# Changes to a minibinder against MORN repeat-containing protein 5

The target was MORN repeat-containing protein 5 from Powellomycetaceae, or possibly one domain of it.

Target sequence: MVKSASKNRPGSAPNQAQAKQTGSFIYTDGSRYEGEYTESDNPNASSAATALSRQRSGIGTYTCQRSGCVYTGSWVADCMGGGKGRMVYPSGAVYDGMWNQSQYAGQGTYTFPDGSKYEGEWSEGRMHGPGTFVDNKGKKWVGVCQMGIGADLAPEIV

Starting binder: SPEDRGERSEFERQMDRNFERAQRMDRDHAAMNLAFAIASQLGGTIRAYRNSDGDKVVRVFPDNLPIVIQPVQSEDGKTVTEYPADQVPPEN

Computed backbone of the complex, before any changes:
Amino acid sequence: MVKSASKNRPGSAPNQAQAKQTGSFIYTDGSRYEGEYTESDNPNASSAATALSRQRSGIGTYTCQRSGCVYTGSWVADCMGGGKGRMVYPSGAVYDGMWNQSQYAGQGTYTFPDGSKYEGEWSEGRMHGPGTFVDNKGKKWVGVCQMGIGADLAPEIV
Amino acid sequence: SPEDRGERSEFERQMDRNFERAQRMDRDHAAMNLAFAIASQLGGTIRAYRNSDGDKVVRVFPDNLPIVIQPVQSEDGKTVTEYPADQVPPEN
Repeated sequence: MVKSASKNRPGSAPNQAQAKQTGSFIYTDGSRYEGEYTESDNPNASSAATALSRQRSGIGTYTCQRSGCVYTGSWVADCMGGGKGRMVYPSGAVYDGMWNQSQYAGQGTYTFPDGSKYEGEWSEGRMHGPGTFVDNKGKKWVGVCQMGIGADLAPEIV
Repeated sequence: SPEDRGERSEFERQMDRNFERAQRMDRDHAAMNLAFAIASQLGGTIRAYRNSDGDKVVRVFPDNLPIVIQPVQSEDGKTVTEYPADQVPPEN
């Protein structure tokens, strides 16, 4: 259960950098974040009360109002990253795996709306390196993907 | 204020790019599904790539039967054409 992330704190002392808290935020476009965040000084602020800045950091869930995408997982400095996360798209597609700077990275699985999937390596949001496609009949096709070039796939030999 | 003008943060722009990329991946996967089905029936392999015009091309290479899937057109990269081996257009 998350609590309201409004400015509930009494007093004027700046928070120390990297202190984690849990809260709920609603953004101007209607998007929502529920989860862990850090507060730090804003070096351009004219007062201690306005010096606080908040960054999503730790574990949290972000719901994008514009598209309906939902991300649950790790956050670092307002970016999806620093660990694993799961993105659910309105089409029914799901990415579950590692993230870096809000892009798919490392090992991850993308499940297409028809239930087929790619399991393997990702670089900068693209399939890249060794991987396996599993078609919607459950058959596996192994090979190597290259960003912007393509993939060579062969049936997995039992 | 910037929020009143509807400006998006870099994070929000990256969310938009992720959404658009997922849509493209889902559309491009239709060609892969067709290629998987054909290759499964024939016991073949698949090569997917982007040609010099940026179009997605998927080819099926069965061990004992050549079947080639060529792009139909390049307007948005969604169209895939399947040809039986004896009806493949000239490569030029």

All structures and binding effects described here came from computation rather than measurement.

## F11W and D16K

The starting binder served as the reference. In its first helix, Phe11 lay against the target's Arg56, Tyr62, Trp75 and Met80, while Asp16 formed a salt bridge with target Arg66. Together, F11W and D16K decreased predicted affinity. Trp11 traded Met80 for target Tyr33, and Lys16 found no lasting partner. Placing a positive charge near Arg66 may have hurt, though the bulkier ring could also have contributed.

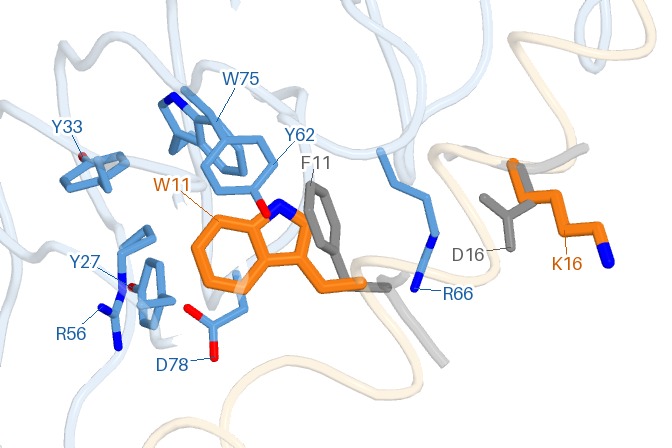
F11W and D16K near target Tyr62, Trp75 and Arg66, with old side chains gray, new ones orange and target residues blue. Each close-up shows one of several predicted models, with close polar atoms joined by dashes; the text counts only contacts that most of the models share.

## H29M and P71I

Binder His29, in the first helix, touched target Phe112 and Phe133 and hydrogen-bonded to Ser116; Pro71, in the third strand, made no stable contact. In modelled binding, this candidate was an improvement and became the reference.

The binder repositioned, with Met29 among the target's Tyr110, Phe112, Tyr118, Trp122 and Met127. Binder Glu3 and Asp4 also gained salt bridges to the target. A flexible, nonpolar side chain probably suited this aromatic patch, although Ile71, still out of contact, could have helped indirectly.

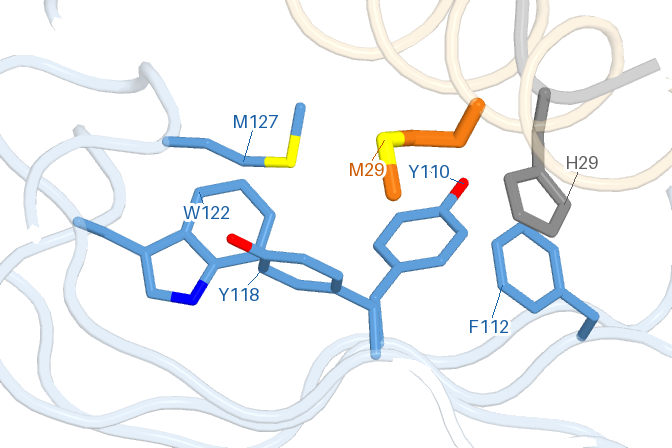
H29M among target Tyr110, Phe112, Tyr118, Trp122 and Met127, with the old binder overlaid on the new pose.

## M25L and A48N

The binder's helical Met25 rested on target Tyr104 and Trp122, and Ala48, in its first strand, paired with the backbone of target Ala151. Grafting on M25L and A48N left the predicted grip about the same. Leu25 kept both aromatic partners, apparently an adequate substitute. Asn48 preserved the pairing and added a hydrogen bond to the Ala151 backbone, without evident benefit.

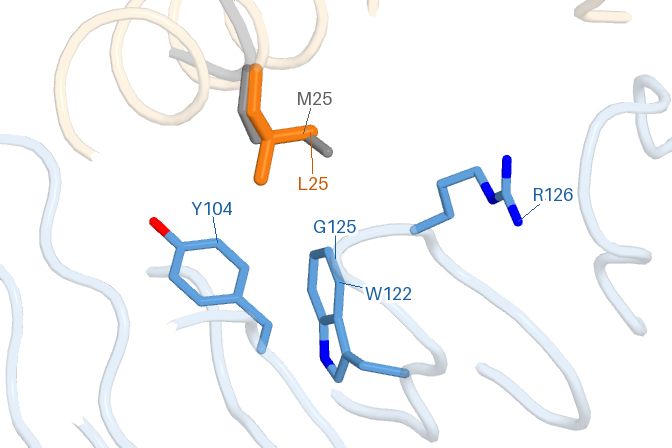
M25L beside target Tyr104 and Trp122.

## E7M and F11G

Binder Glu7, in the N-terminal loop, had no steady partner, whereas Phe11 now contacted target Tyr27, Arg56, Tyr62, Trp75 and Asp78. The two changes did not appreciably alter computed affinity. Met7 stayed free, and Gly11 only grazed Arg56 and Asp78. That was surprising for the loss of a whole ring, but new contacts from binder Gln14 and Met15 may have compensated.

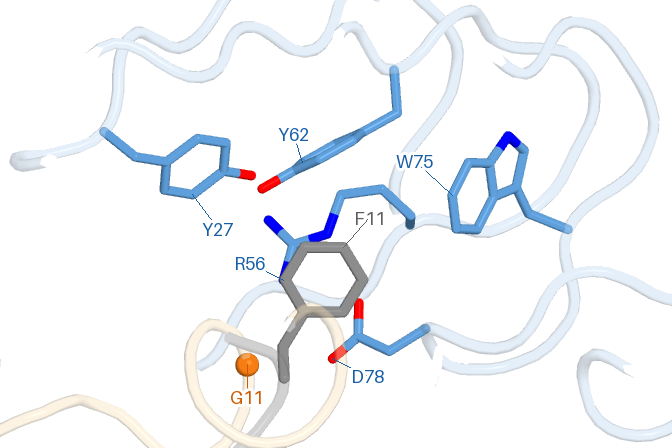
F11G near target Tyr27, Arg56, Tyr62, Trp75 and Asp78.

## E3W and N33Y

Binder Glu3 formed salt bridges with target Arg54 and Arg56. The helical Asn33 touched target Phe112 and hydrogen-bonded to Asp114 and Ser116. This candidate was neither a predicted gain nor a loss. Trp3 lost hold of the target, suggesting that those bridges mattered little, while Tyr33 retained Phe112 and a hydrogen bond to Asp114.

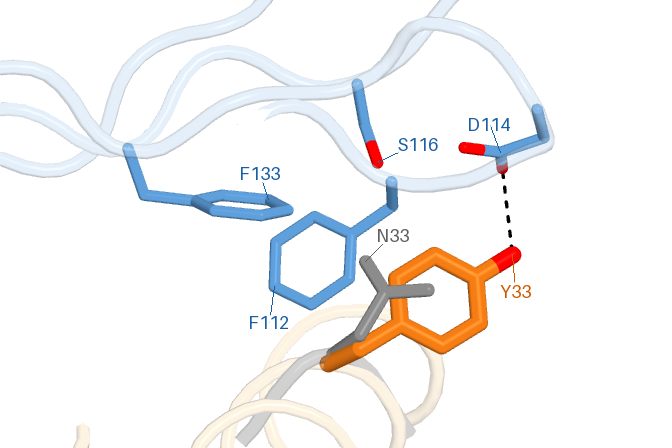
N33Y beside target Phe112, Asp114 and Ser116.

## A39K and G44Y

Binder Ala39, late in the first helix, sat against target Trp141, and Gly44, in the first strand, brushed Trp141 and Pro155. Adding A39K and G44Y greatly loosened the modelled grip. The binder moved, leaving Tyr44 against Trp141 and Lys39 without stable contact. A charge beside the indole, or a ring where glycine had been, may have disturbed this corner.

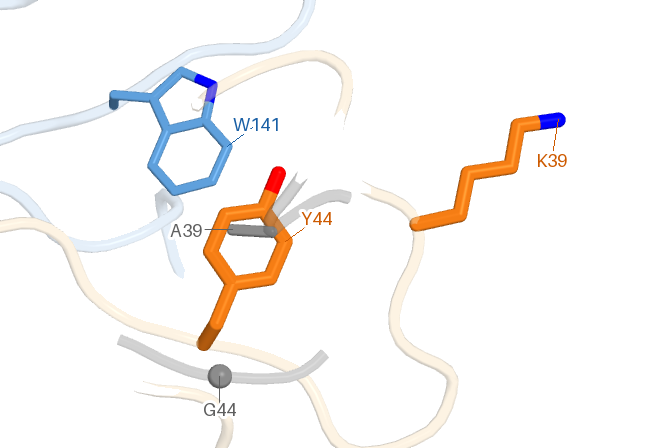
G44Y and A39K around target Trp141, with the old binder superimposed on the new pose.

## M25I and N33F

Binder Met25 contacted target Tyr104 and Trp122, while Asn33 hydrogen-bonded to target Asp114 and Ser116. Predicted affinity was essentially unaltered by these changes. Ile25 exchanged Trp122 for target Gly125, and Phe33 lay against target Phe112 and Asp114 without hydrogen bonding. Asn33's polar bonds therefore seemed replaceable.

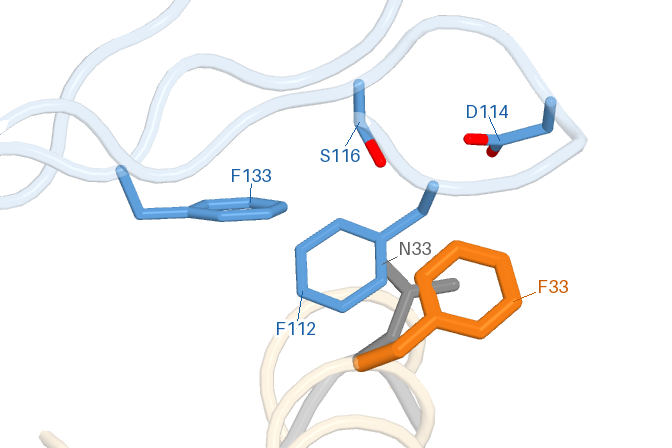
N33F beside target Phe112, Asp114 and Ser116.

## D4Y and A30L

In the binder's N-terminal loop, Asp4 paired with target Arg54; in the helix, Ala30 just reached target Phe112. The candidate was level with the reference in computed binding. Tyr4 gave up the salt bridge and only skimmed target Phe25, and Leu30 remained marginal to Phe112. Both positions were probably too peripheral for added bulk to help.

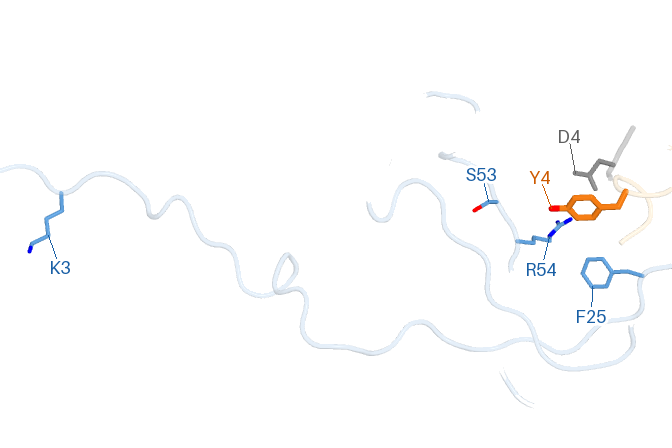
D4Y near target Phe25 and Arg54.

## M29Y and A39P

Binder Met29 occupied the patch around target Tyr110, Phe112 and Trp122, and Ala39 touched target Trp141. Introducing M29Y and A39P sharply weakened the predicted grip. In the rearranged complex, Tyr29 kept Phe112 but left the rest of the patch, hydrogen-bonding to target Asp114 and Ser116. Pro39 still met Trp141, but proline lacks the amide hydrogen that a helix needs. Either lost nonpolar contact or helix strain could explain the drop.

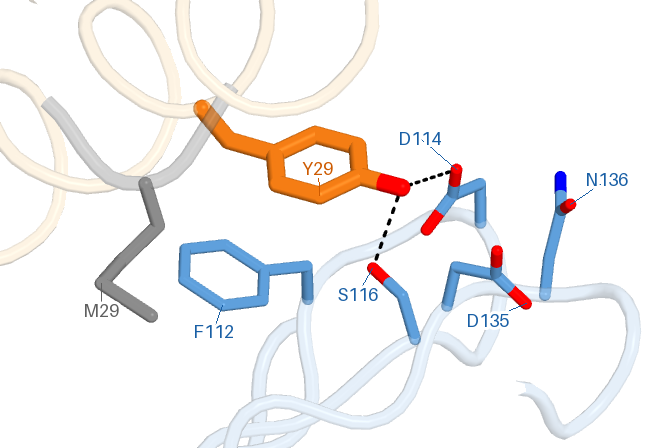
M29Y near target Phe112, Asp114 and Ser116, with the old binder overlaid on the new pose.

## D4N and D16E

Binder Asp4 and Asp16 formed salt bridges with target Arg54 and Arg66, respectively, with Asp16 also near the like-charged target Asp29. These changes made little difference to modelled affinity. Neither Asn4 nor Glu16 held a contact, while binder Glu12 gained hydrogen bonds to target Thr28. The Arg66 bridge thus looked dispensable, and its loss alone was unlikely to explain the earlier F11W and D16K result.

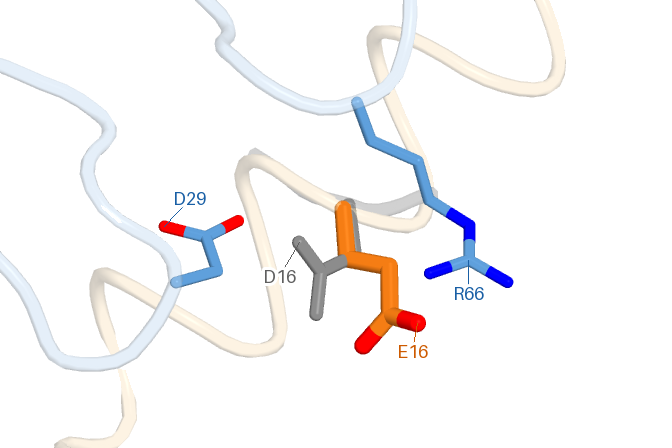
D16E near target Asp29 and Arg66.

## F36Y and A39F

The binder's helical Phe36 nestled against target Phe133, Trp141 and Leu153, with Ala39 also on Trp141. In predicted binding, this pair was a step backward. The binder shifted, Tyr36 lost Leu153, and Phe39 stayed on Trp141. The hydroxyl may have been unwelcome in this hydrophobic cluster, or the enlarged residues may have crowded each other.

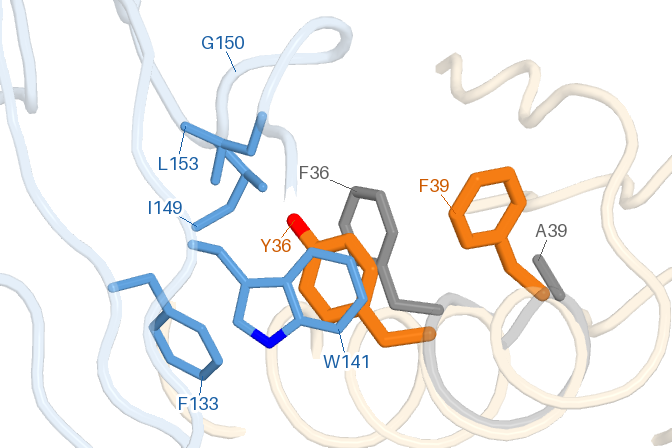
F36Y and A39F near target Phe133, Trp141 and Leu153, with the old binder superimposed on the new pose.

## Q23N and D26H

Midway along the binder's helix, Gln23 touched target Ser67, while Asp26 leaned on target Tyr89 and hydrogen-bonded to Ser91 and Tyr110. The changes left the computed grip much as it was. The shorter Asn23 made only glancing contacts, but His26 kept the aspartate's partners. Hydrogen bonding, rather than negative charge, seemed to be what position 26 supplied.

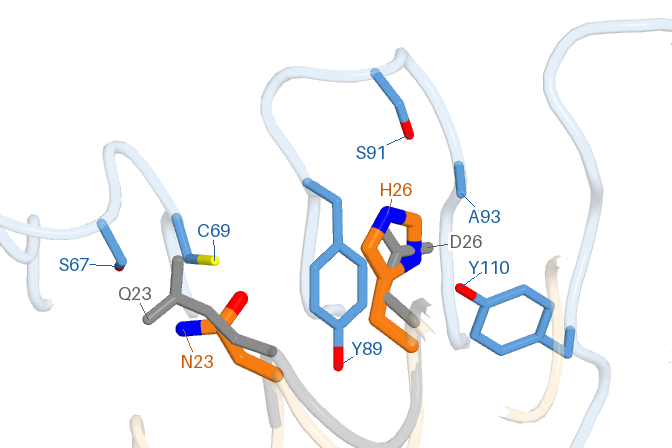
D26H and Q23N near target Ser67, Tyr89, Ser91 and Tyr110.

## A39H and R47K

Binder Ala39 contacted target Trp141, and Arg47, in the first strand, formed a salt bridge with target Asp152 and a hydrogen bond to the Ile149 backbone. Predicted affinity was about unchanged. The binder resettled, with His39 touching Trp141 and target Pro155, and Lys47 lying against Asp152 without either polar bond. Position 39 could evidently accept a larger residue, so size alone did not explain the earlier losses involving it.

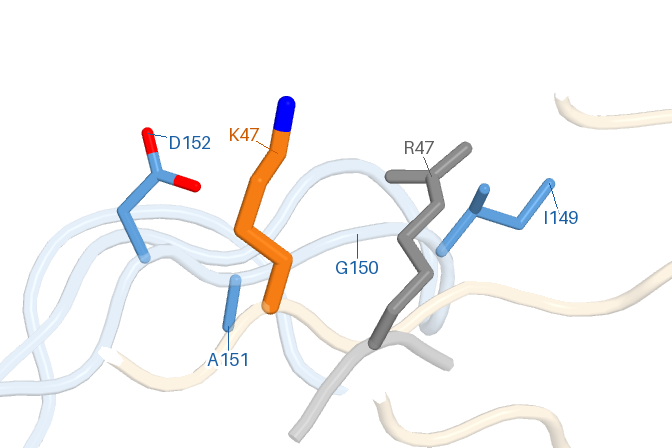
R47K beside target Ile149 and Asp152.

## F19Y and D55N

The binder's helical Phe19 sat among target Tyr62, Cys64, Cys69, Met80 and Met87; Asp55, in the second strand, had no steady contact. This candidate improved on the reference in modelled binding and replaced it.

The binder shifted, placing Tyr19 against target Ser67, Cys69, Tyr89 and Pro90, and Asn55 remained out of contact. The hydroxyl may have favored this more polar site, though the two changes were never separated. The salt bridges from binder Glu3 and Asp4 disappeared, as they had in weaker candidates, so they were a poor guide to the outcome.

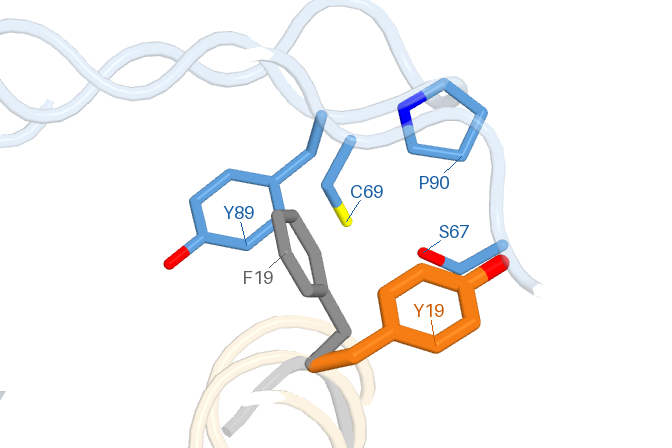
F19Y against target Ser67, Cys69, Tyr89 and Pro90, with the old binder overlaid on the new pose.

## R21H and I46T

The binder's helical Arg21 hydrogen-bonded to the target's Gly125 backbone, close to the like-charged Arg126. Ile46, in the first strand, touched target Trp141 and Leu153. Grafting on R21H and I46T left the predicted grip comparable. His21 kept the Gly125 bond and gained one to Arg126, while Thr46 lost its side-chain contacts but preserved backbone pairing with Leu153. Relief of repulsion may have offset the lost packing.

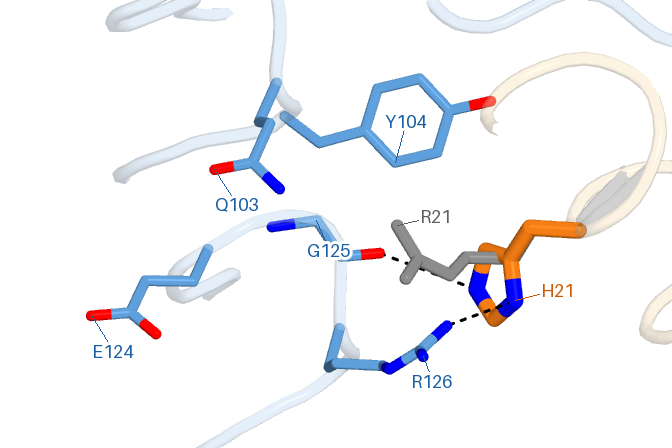
R21H beside target Gly125 and Arg126.

## What the target wants from a binder

The best design carried H29M, P71I, F19Y and D55N. It was predicted to bind far better than the start, with a confidently modelled interface.

Final binder: SPEDRGERSEFERQMDRNYERAQRMDRDMAAMNLAFAIASQLGGTIRAYRNSDGNKVVRVFPDNLPIVIQIVQSEDGKTVTEYPADQVPPEN

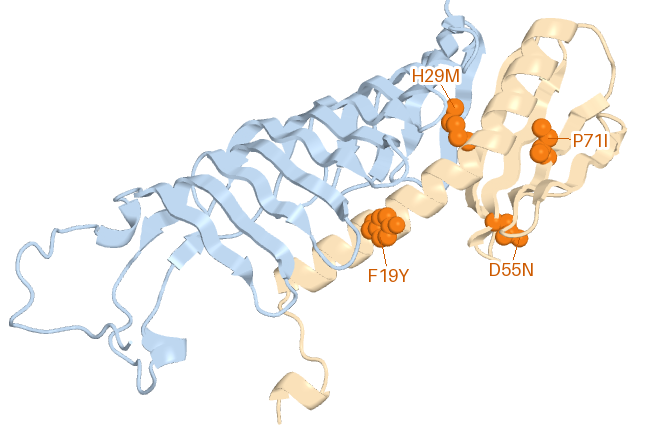
The final complex, with the target pale blue, the binder pale orange and side chains differing from the start as orange spheres.

The predictions favored a long helix presenting nonpolar side chains to the target's aromatic-rich strands. On the binder, that meant a flexible methionine at 29, finally against target Phe112 and Phe133; tyrosine at 19, by target Tyr89 and Pro90; and phenylalanine at 36, against target Phe133, Trp141 and Leu153. Each preference was inferred from paired changes. Position 25 accepted methionine, leucine or isoleucine, and position 26 suited a hydrogen-bonding partner for target Ser91 and Tyr110.

Binder residues 46, 48 and 50 paired their backbones with target Leu153, Ala151 and Ile149, and side chains at 46 to 48 could vary. The N-terminal loop, position 33 and individual salt bridges were also forgiving.

The models argued against the pairs F11W with D16K and F36Y with A39F, and most strongly against A39K with G44Y and M29Y with A39P. Although histidine was tolerated at binder position 39, keeping alanine there and glycine at 44 looked the safest way to meet target Trp141.